Interviewer: The target is a phage protein from Muldoonvirus, possibly just one domain of it: MEKIIVDAWYKVHPKMKEDGEINRMISVKVLEKGGMFRVIKLADGFNETDPAVGTILLQDGTVLDSDDFETDLSCIFTNADLNDGNIIYSHMHDFDRPSNQNEIVNLENQILVLTELLAEKQNLLIKMKAGEIQ

The starting minibinder is: SEEEEREERREEYERRKRNLLKLIYKFLAKIENEDLENETEEDREEKEEILEELEELVEELEEAEDVDFELLEEVDAVFVELMRLNRKIRRR

The two are predicted to dock like this:
Amino acid sequence: MEKIIVDAWYKVHPKMKEDGEINRMISVKVLEKGGMFRVIKLADGFNETDPAVGTILLQDGTVLDSDDFETDLSCIFTNADLNDGNIIYSHMHDFDRPSNQNEIVNLENQILVLTELLAEKQNLLIKMKAGEIQ
Amino acid sequence: SEEEEREERREEYERRKRNLLKLIYKFLAKIENEDLENETEEDREEKEEILEELEELVEELEEAEDVDFELLEEVDAVFVELMRLNRKIRRR
């Protein structure tokens, strides 16, 4: 019923690493880095009623996409993971945190990710103005 | 209670089964159209062997009427084997 929200923070529930090899491979990588992630971008190729996560930001500022996991899937988490309680929406802000140094690194990586998102939107706009799409 | 726990296990199984199958079918559709430059005939034969095993297990999983976490885990493991092989070839 609930859908993954871009820009929201989620916690990975430790039970996910016990729910099969795929879930272990994905969840362990996030759990090792504090267990929280922010959804940066949805995965391509999933429909809007059943979205999947394609890119995440970890608490230490690391940005991961599906290619960073050893699964060869085109996504990291699915909406089923949300509905199964393997990932849990967090009301936590960026301030539930590591040390001041980690806060700086996190902000720097958030800026990098936002810069990449900006570039993507600019490219889309350029293509629309050129008539390459629509 | 025991009955509530059994119902929760059934729900968990069905959700995991649906998610796993969705990922499998999406992956199989991806690789059906994939042309890997570094793929050798030996690689194709190895992938086909694993794919045949996976397809048999998927059929078994879809036809199973009862909760069978052992089968679910076996499907999962064989799927991971296929994904890791394909990733290895793609990144060679």
């Amino acid at each position: 019923m609930e859908k993954i929200i871009v820009d929201a923070w989620y916690k990975v529930h430790p039970k996910m690493k016990e729910d099969g090899e795929i879930n272990r491979m994905i969840s362990v990588k996030v759990l090792e880095k504090g267990g929280m992630f922010r959804v940066i971008k949805l995965a391509d190729g999933f429909n809007e009623t059943d979205p999947a996560v394609g890119t995440i930001l970890l608490q230490d500022g690391t940005v991961l996409d599906s290619d960073d996991f050893e699964t060869d899937l085109s996504c990291i988490f699915t909406n089923a993971d949300l509905n199964d309680g393997n990932i849990i929406y967090s009301h936590m802000h960026d301030f539930d945190r590591p040390s001041n140094q980690n806060e700086i690194v996190n902000l720097e990586n958030q800026i990098l990710v936002l810069t990449e998102l900006l570039a993507e939107k600019q490219n889309l706009l350029i293509k629309m103005k050129a008539g390459e799409i629509q | 209670s025991e009955e509530e726990e059994r119902e929760e296990r059934r729900e968990e199984y069905e959700r995991r089964k649906r998610n796993l199958l969705k990922l499998i079918y999406k992956f199989l559709a991806k690789i059906e159209n994939e042309d890997l430059e570094n793929e050798t005939e030996e690689d194709r034969e190895e992938k086909e062997e694993i794919l045949e095993e996976l397809e048999e297990l998927v059929e078994e999983l879809e036809e199973a009427e009862d909760v069978d976490f052992e089968l679910l885990e076996e499907v999962d493991a064989v799927f991971v084997e296929l994904m890791r092989l394909n990733r290895k070839i793609r990144r060679r």

Designer: All structures and binding changes here are computed predictions, not measurements.

Interviewer: What does L20→V do in the binder's first helix?

Designer: It is expected to make little difference. Leucine only grazes target I22, and the shorter valine makes no lasting contact, so this position seems peripheral. The starting design remains the incumbent.

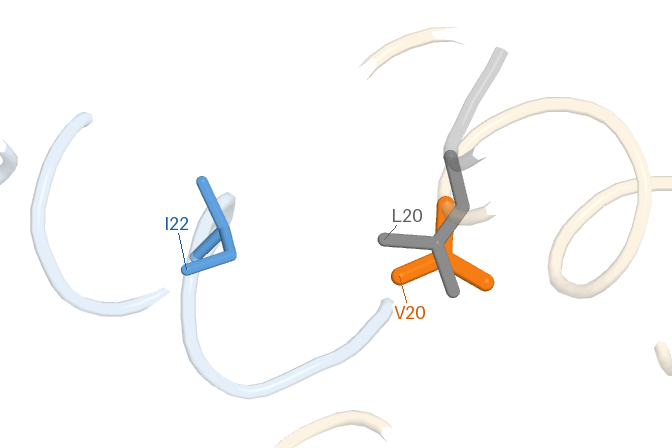
L20→V near target I22, with the old side chain gray, the new one orange and target residues blue. Only one of the repeated predictions is pictured each time, with dashes for its possible hydrogen bonds; some don't hold up in repeat predictions, and the text doesn't count them.

Interviewer: How about M83→Q + R84→E, in the third helix?

Designer: That pair is expected to hurt badly. Binder M83 nestles among target I22, T71, D72 and L73, while R84 forms a salt bridge with target E70. The variant can't be placed reliably on the target. A polar amide beside greasy residues and an acid facing an acid are both plausible causes.

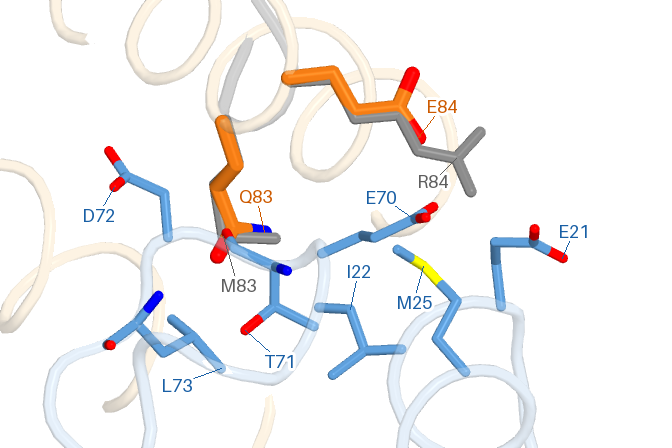
M83→Q + R84→E laid onto the earlier pose, with target I22, E70, D72 and L73.

Interviewer: And N19→D + D76→M?

Designer: Expect it to hurt a great deal. Binder N19 merely brushes target A80, but D76, in the third helix, lies against target G20 and E21 and hydrogen-bonds to the E21 backbone. The variant has no convincing docking. Methionine would lose that polar grip, and the new aspartate adds negative charge near an acidic surface. Either could be responsible.

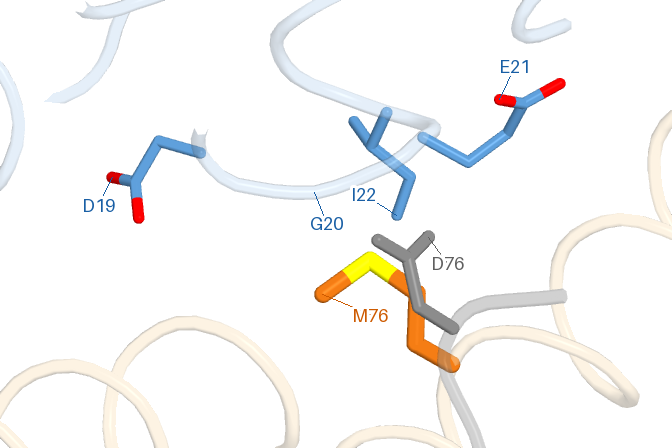
D76→M with target D19, G20, E21 and I22.

Interviewer: What comes of V80→I + M83→I?

Designer: These swaps are also expected to hurt severely. Binder V80 rests against target E21 and M25, beside M83's contacts around I22, and with both changed the binding arrangement becomes uncertain. They stay hydrophobic, so shape may be the problem: isoleucine is larger than valine and, with its early branch, less pliable than methionine.

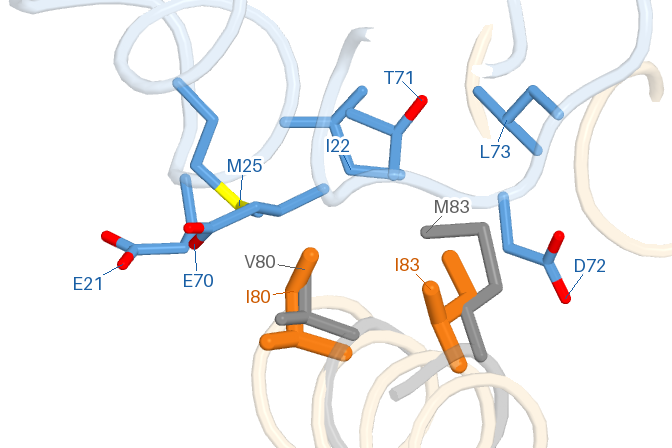
V80→I + M83→I with target E21, I22, M25 and L73.

Interviewer: Back in the first helix, R16→E + K26→H?

Designer: The prediction is that it hurts heavily. Binder R16 makes a salt bridge with target D19, and K26 leans on target F46, both loop residues. No trustworthy complex emerges. Reversing the charge beside D19 looks suspect, though this round can't separate the swaps.

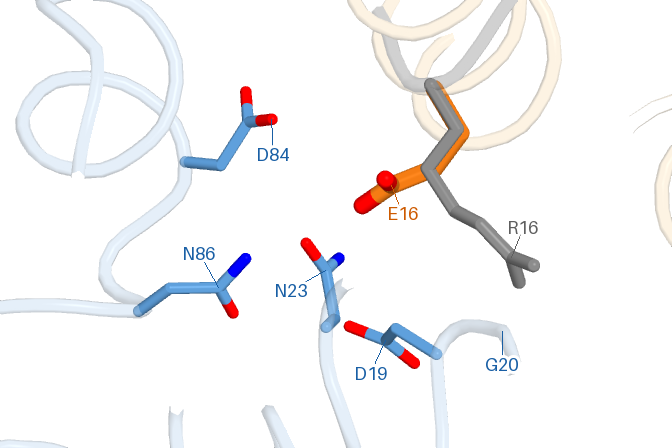
R16→E laid onto the earlier pose, with target D19, G20 and N23.

Interviewer: What about K26→Y + K30→M?

Designer: Together they are expected to hurt badly. Binder K30 holds target D72 through both a salt bridge and a hydrogen bond to its backbone, and methionine can supply neither. Tyrosine also brings a bulky ring toward target F46. The variant's placement is unreliable, so these explanations remain inferences.

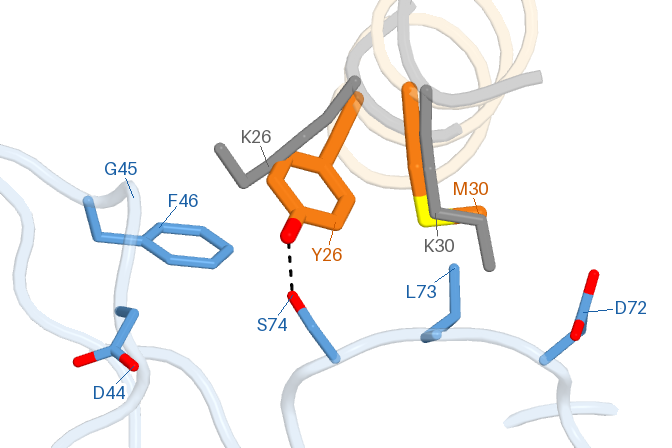
K26→Y + K30→M with target G45, F46 and D72.

Interviewer: Suppose the pair is K26→Y + R87→M?

Designer: Again, it is expected to hurt a lot. Binder R87, in the third helix, hydrogen-bonds to the backbone of target D67 and F69 and lies along E70 and D72. Methionine can't donate those bonds, and the variant finds no clear docking. Tyrosine is common to this round and the previous one, but both also remove a polar anchor, so its own effect is unknown.

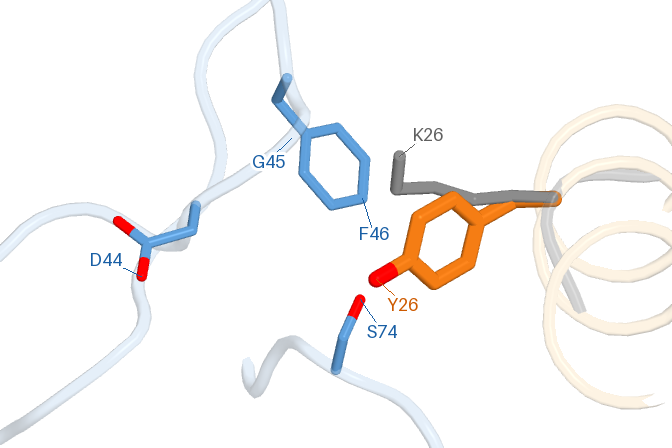
K26→Y laid onto the earlier pose, with target D44, G45, F46 and S74.

Interviewer: What does R16→E do alone?

Designer: Even alone, it is expected to hurt greatly. The salt bridge partner of target D19 becomes an acid that probably repels it, and the complex is no longer well defined. This swap could therefore account for the earlier result with K26→H.

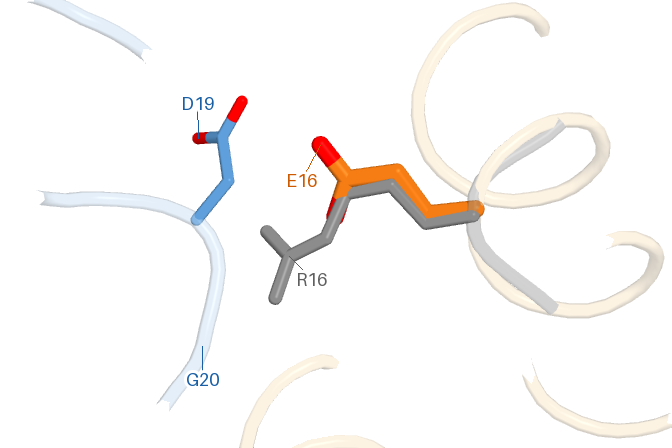
R16→E laid onto the earlier pose, with target D19 and G20.

Interviewer: And N19→K?

Designer: This one is expected to help. Where asparagine only skimmed target A80, lysine lies against target D81, forms a salt bridge with it and hydrogen-bonds to target N23. Its length and positive charge seem to link the binder to two target helices. This variant becomes the incumbent.

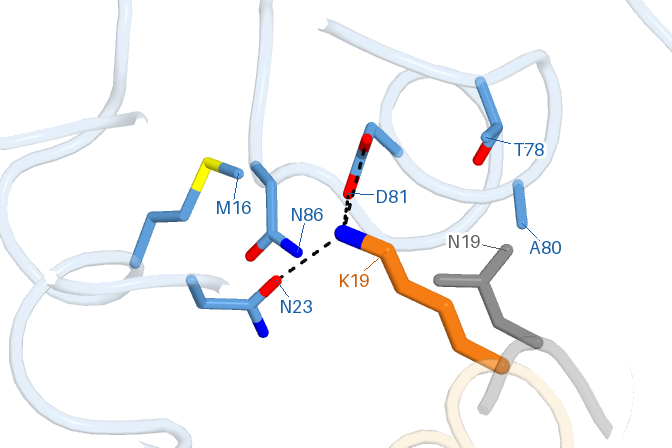
N19→K with target N23, A80 and D81.

Interviewer: From there, K26→H + R87→K?

Designer: The pair is expected to help, and both swaps carry forward. Binder H26 keeps the contact with target F46 but lacks the incumbent's hydrogen bond to the target G45 backbone. K87 preserves arginine's backbone bonds to target D67, F69 and T71 and still touches D72, though no longer E70.

Elsewhere, binder R84 gains a salt bridge with target E21 and binder R91 bonds to the D67 backbone, while binder D76 loses a bond to the target I22 backbone. The benefit may come from that rearrangement, but neither swap can claim it alone.

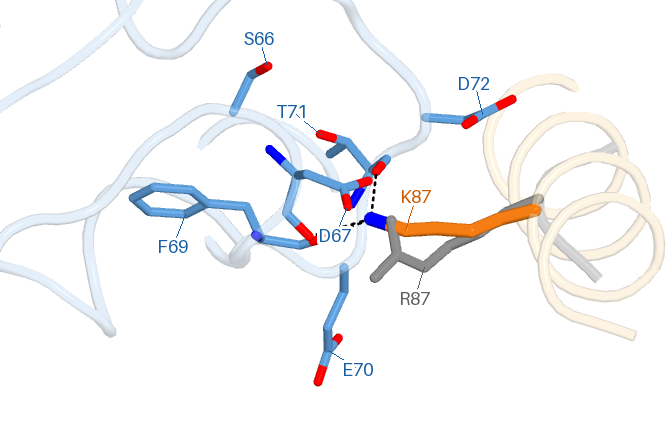
R87→K with target D67, F69, E70, T71 and D72.

Interviewer: Near the end of the third helix, what about R90→D?

Designer: That is expected to hurt sharply. Binder R90 pairs with target D72, whereas aspartate makes no stable contact. Binder R84 picks up a contact with target M25, evidently without compensating. The short acid probably both forfeits the salt bridge and repels the acidic loop.

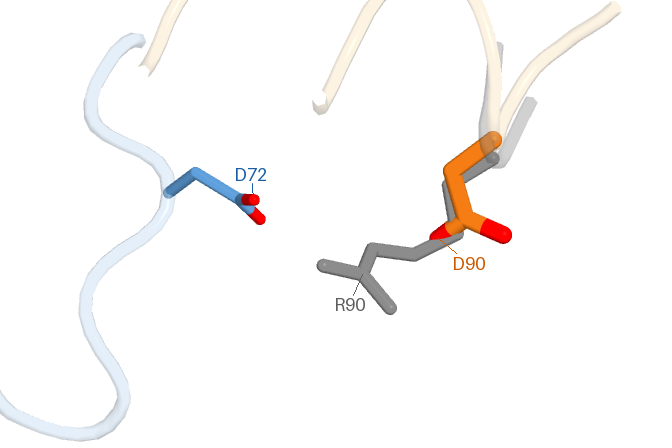
R90→D with target D72.

Interviewer: How does L23→K + F27→R fare?

Designer: It is expected to hurt very much. In the first helix, binder L23 touches target L73, and F27 lies against target D72. With both replaced, no dependable arrangement appears. Positive charge alone apparently isn't enough here, perhaps because this loop also needs nonpolar cover.

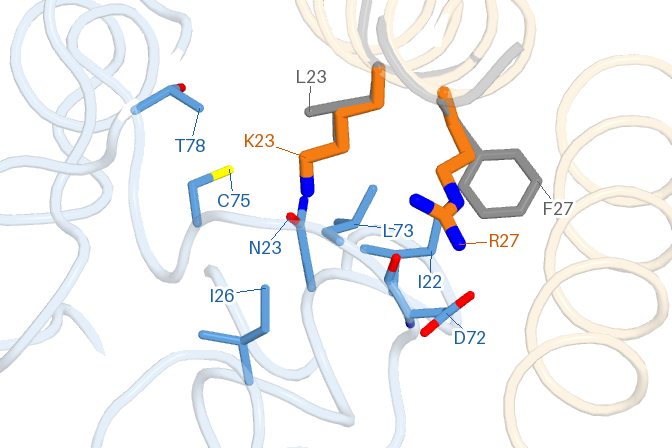
L23→K + F27→R laid onto the earlier pose, with target I22, D72 and L73.

Interviewer: And F27→R + D76→L?

Designer: These too are expected to hurt badly, and the docking is again unresolved. Arginine replaces the binder's ring beside target D72, while leucine can't reproduce aspartate's side-chain hydrogen bonding near the target E21 backbone. Both hydrophobic replacements of D76 have fared poorly, but always with a second swap, so the blame stays open.

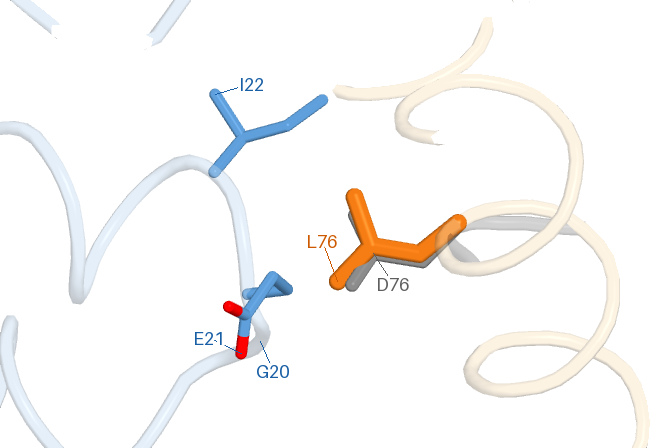
D76→L laid onto the earlier pose, with target G20, E21 and I22.

Interviewer: What happens with R16→M?

Designer: The model expects it to hurt severely. Binder R16 lies against target D19 in the incumbent. With methionine the binder shifts, position 16 meets target I126 and K129 instead, and binder D76 loses contact with target G20 and E21. A neutral chain fares poorly just as an acid does, which suggests that arginine helps set the binder's position.

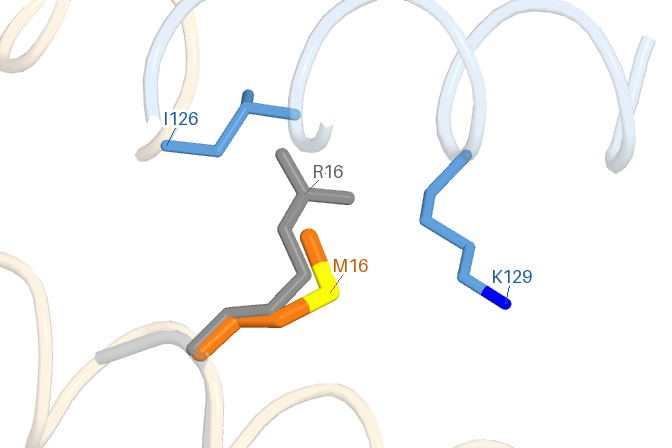
R16→M with target I126 and K129, the old binder laid onto the new pose.

Interviewer: What about K17→A + K22→F in the first helix?

Designer: They are expected to help, giving a new incumbent. Binder position 17 makes no persistent contact with either side chain. At 22, a salt bridge with target D50 gives way to a ring resting against target F46, D50 and T78. Binder H26 also gains a bond to the target G45 backbone, and binder D76 now touches target I22 and bonds to its backbone. Phenylalanine is the likelier contributor, since it covers nonpolar surface, but it isn't tested alone.

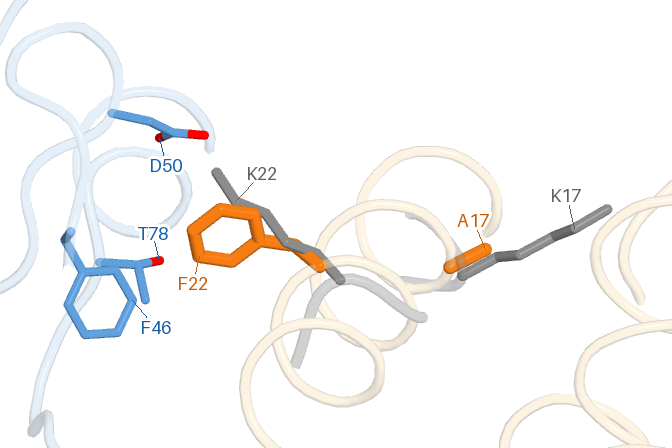
K17→A + K22→F with target F46, D50 and T78.

Interviewer: And R16→Y?

Designer: It is expected to hurt. Binder R16 touches target D19 and bonds to its backbone. Tyrosine spreads over target D19, G20 and N23 and bonds to the E21 and I22 backbone instead.

Meanwhile, binder K19 loses touch with target A80, binder D76 with target G20, and binder H26 loses its G45 bond. Binder R15 also comes close to the like-charged target K15. The extra local contacts seem not to repay those disturbances and the lost positive charge.

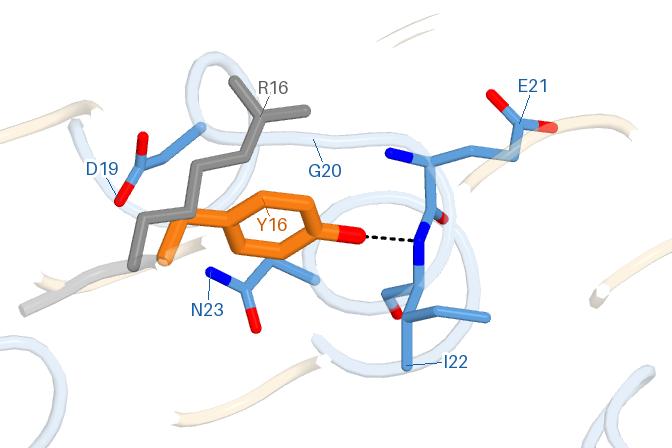
R16→Y with target D19, G20, E21, I22 and N23.

Interviewer: What does R84→K + K87→F do?

Designer: The expectation is that it hurts, so the incumbent stays. Binder K84 touches target M25 but lacks arginine's salt bridges with target E21 and E70. F87 lies against target E70 and D72 but can't make lysine's backbone bonds.

Binder R91 trades its backbone bond to target D67 for a salt bridge, while V80 and M83 lose contact with target M25 and D72, respectively. Giving up polar anchors probably explains the decline, though the swaps can't be weighed separately.

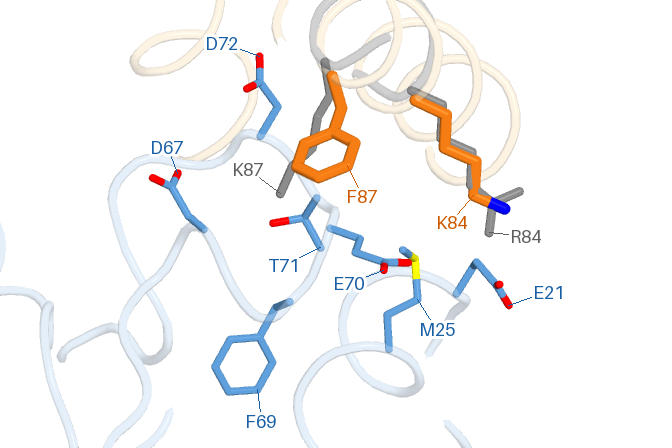
R84→K + K87→F with target E21, M25, D67, F69, E70 and D72.

Interviewer: Which design comes out best overall?

Designer: The one carrying K17→A + N19→K + K22→F + K26→H + R87→K. It is predicted to bind far better than the start, with a confidently modelled interface: SEEEEREERREEYERRARKLLFLIYHFLAKIENEDLENETEEDREEKEEILEELEELVEELEEAEDVDFELLEEVDAVFVELMRLNKKIRRR

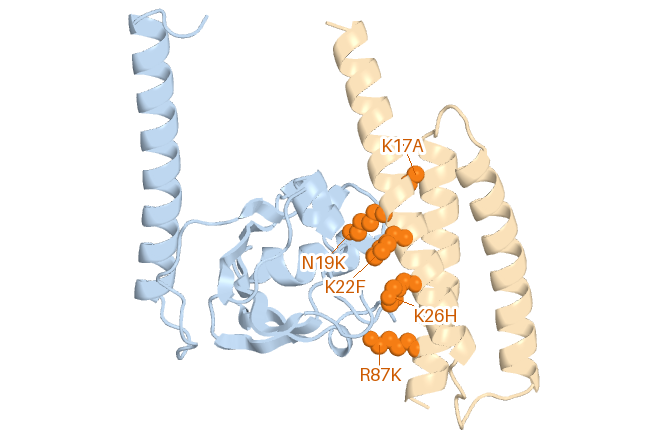
The whole final complex, with the target pale blue, the binder pale orange and side chains that differ from the start as orange spheres.

Interviewer: So what does this target want from a binder?

Designer: The predictions favor long, positive side chains aimed at its acids. Single swaps give the clearest evidence: binder R16 at target D19, K19 at target D81 and R90 at target D72. Paired swaps also support keeping binder K30 at target D72, R84 between target E21 and E70, and a hydrogen-bond donor such as lysine at 87 for the target backbone around F69.

Among those charges, they favor a well-fitted nonpolar patch, although that evidence also comes from pairs. Binder L23, F27, V80 and M83 cover the target from I22 and M25 to D72 and L73. Binder F22 and H26 meet target F46, and the small, polar D76 reaches the target backbone at E21 and I22.

They argue against acids at binder positions 16 and 90, and against methionine or tyrosine at 16. More tentatively, avoid charging or reshaping the nonpolar patch, or making the anchors at 30, 76 and 87 greasy.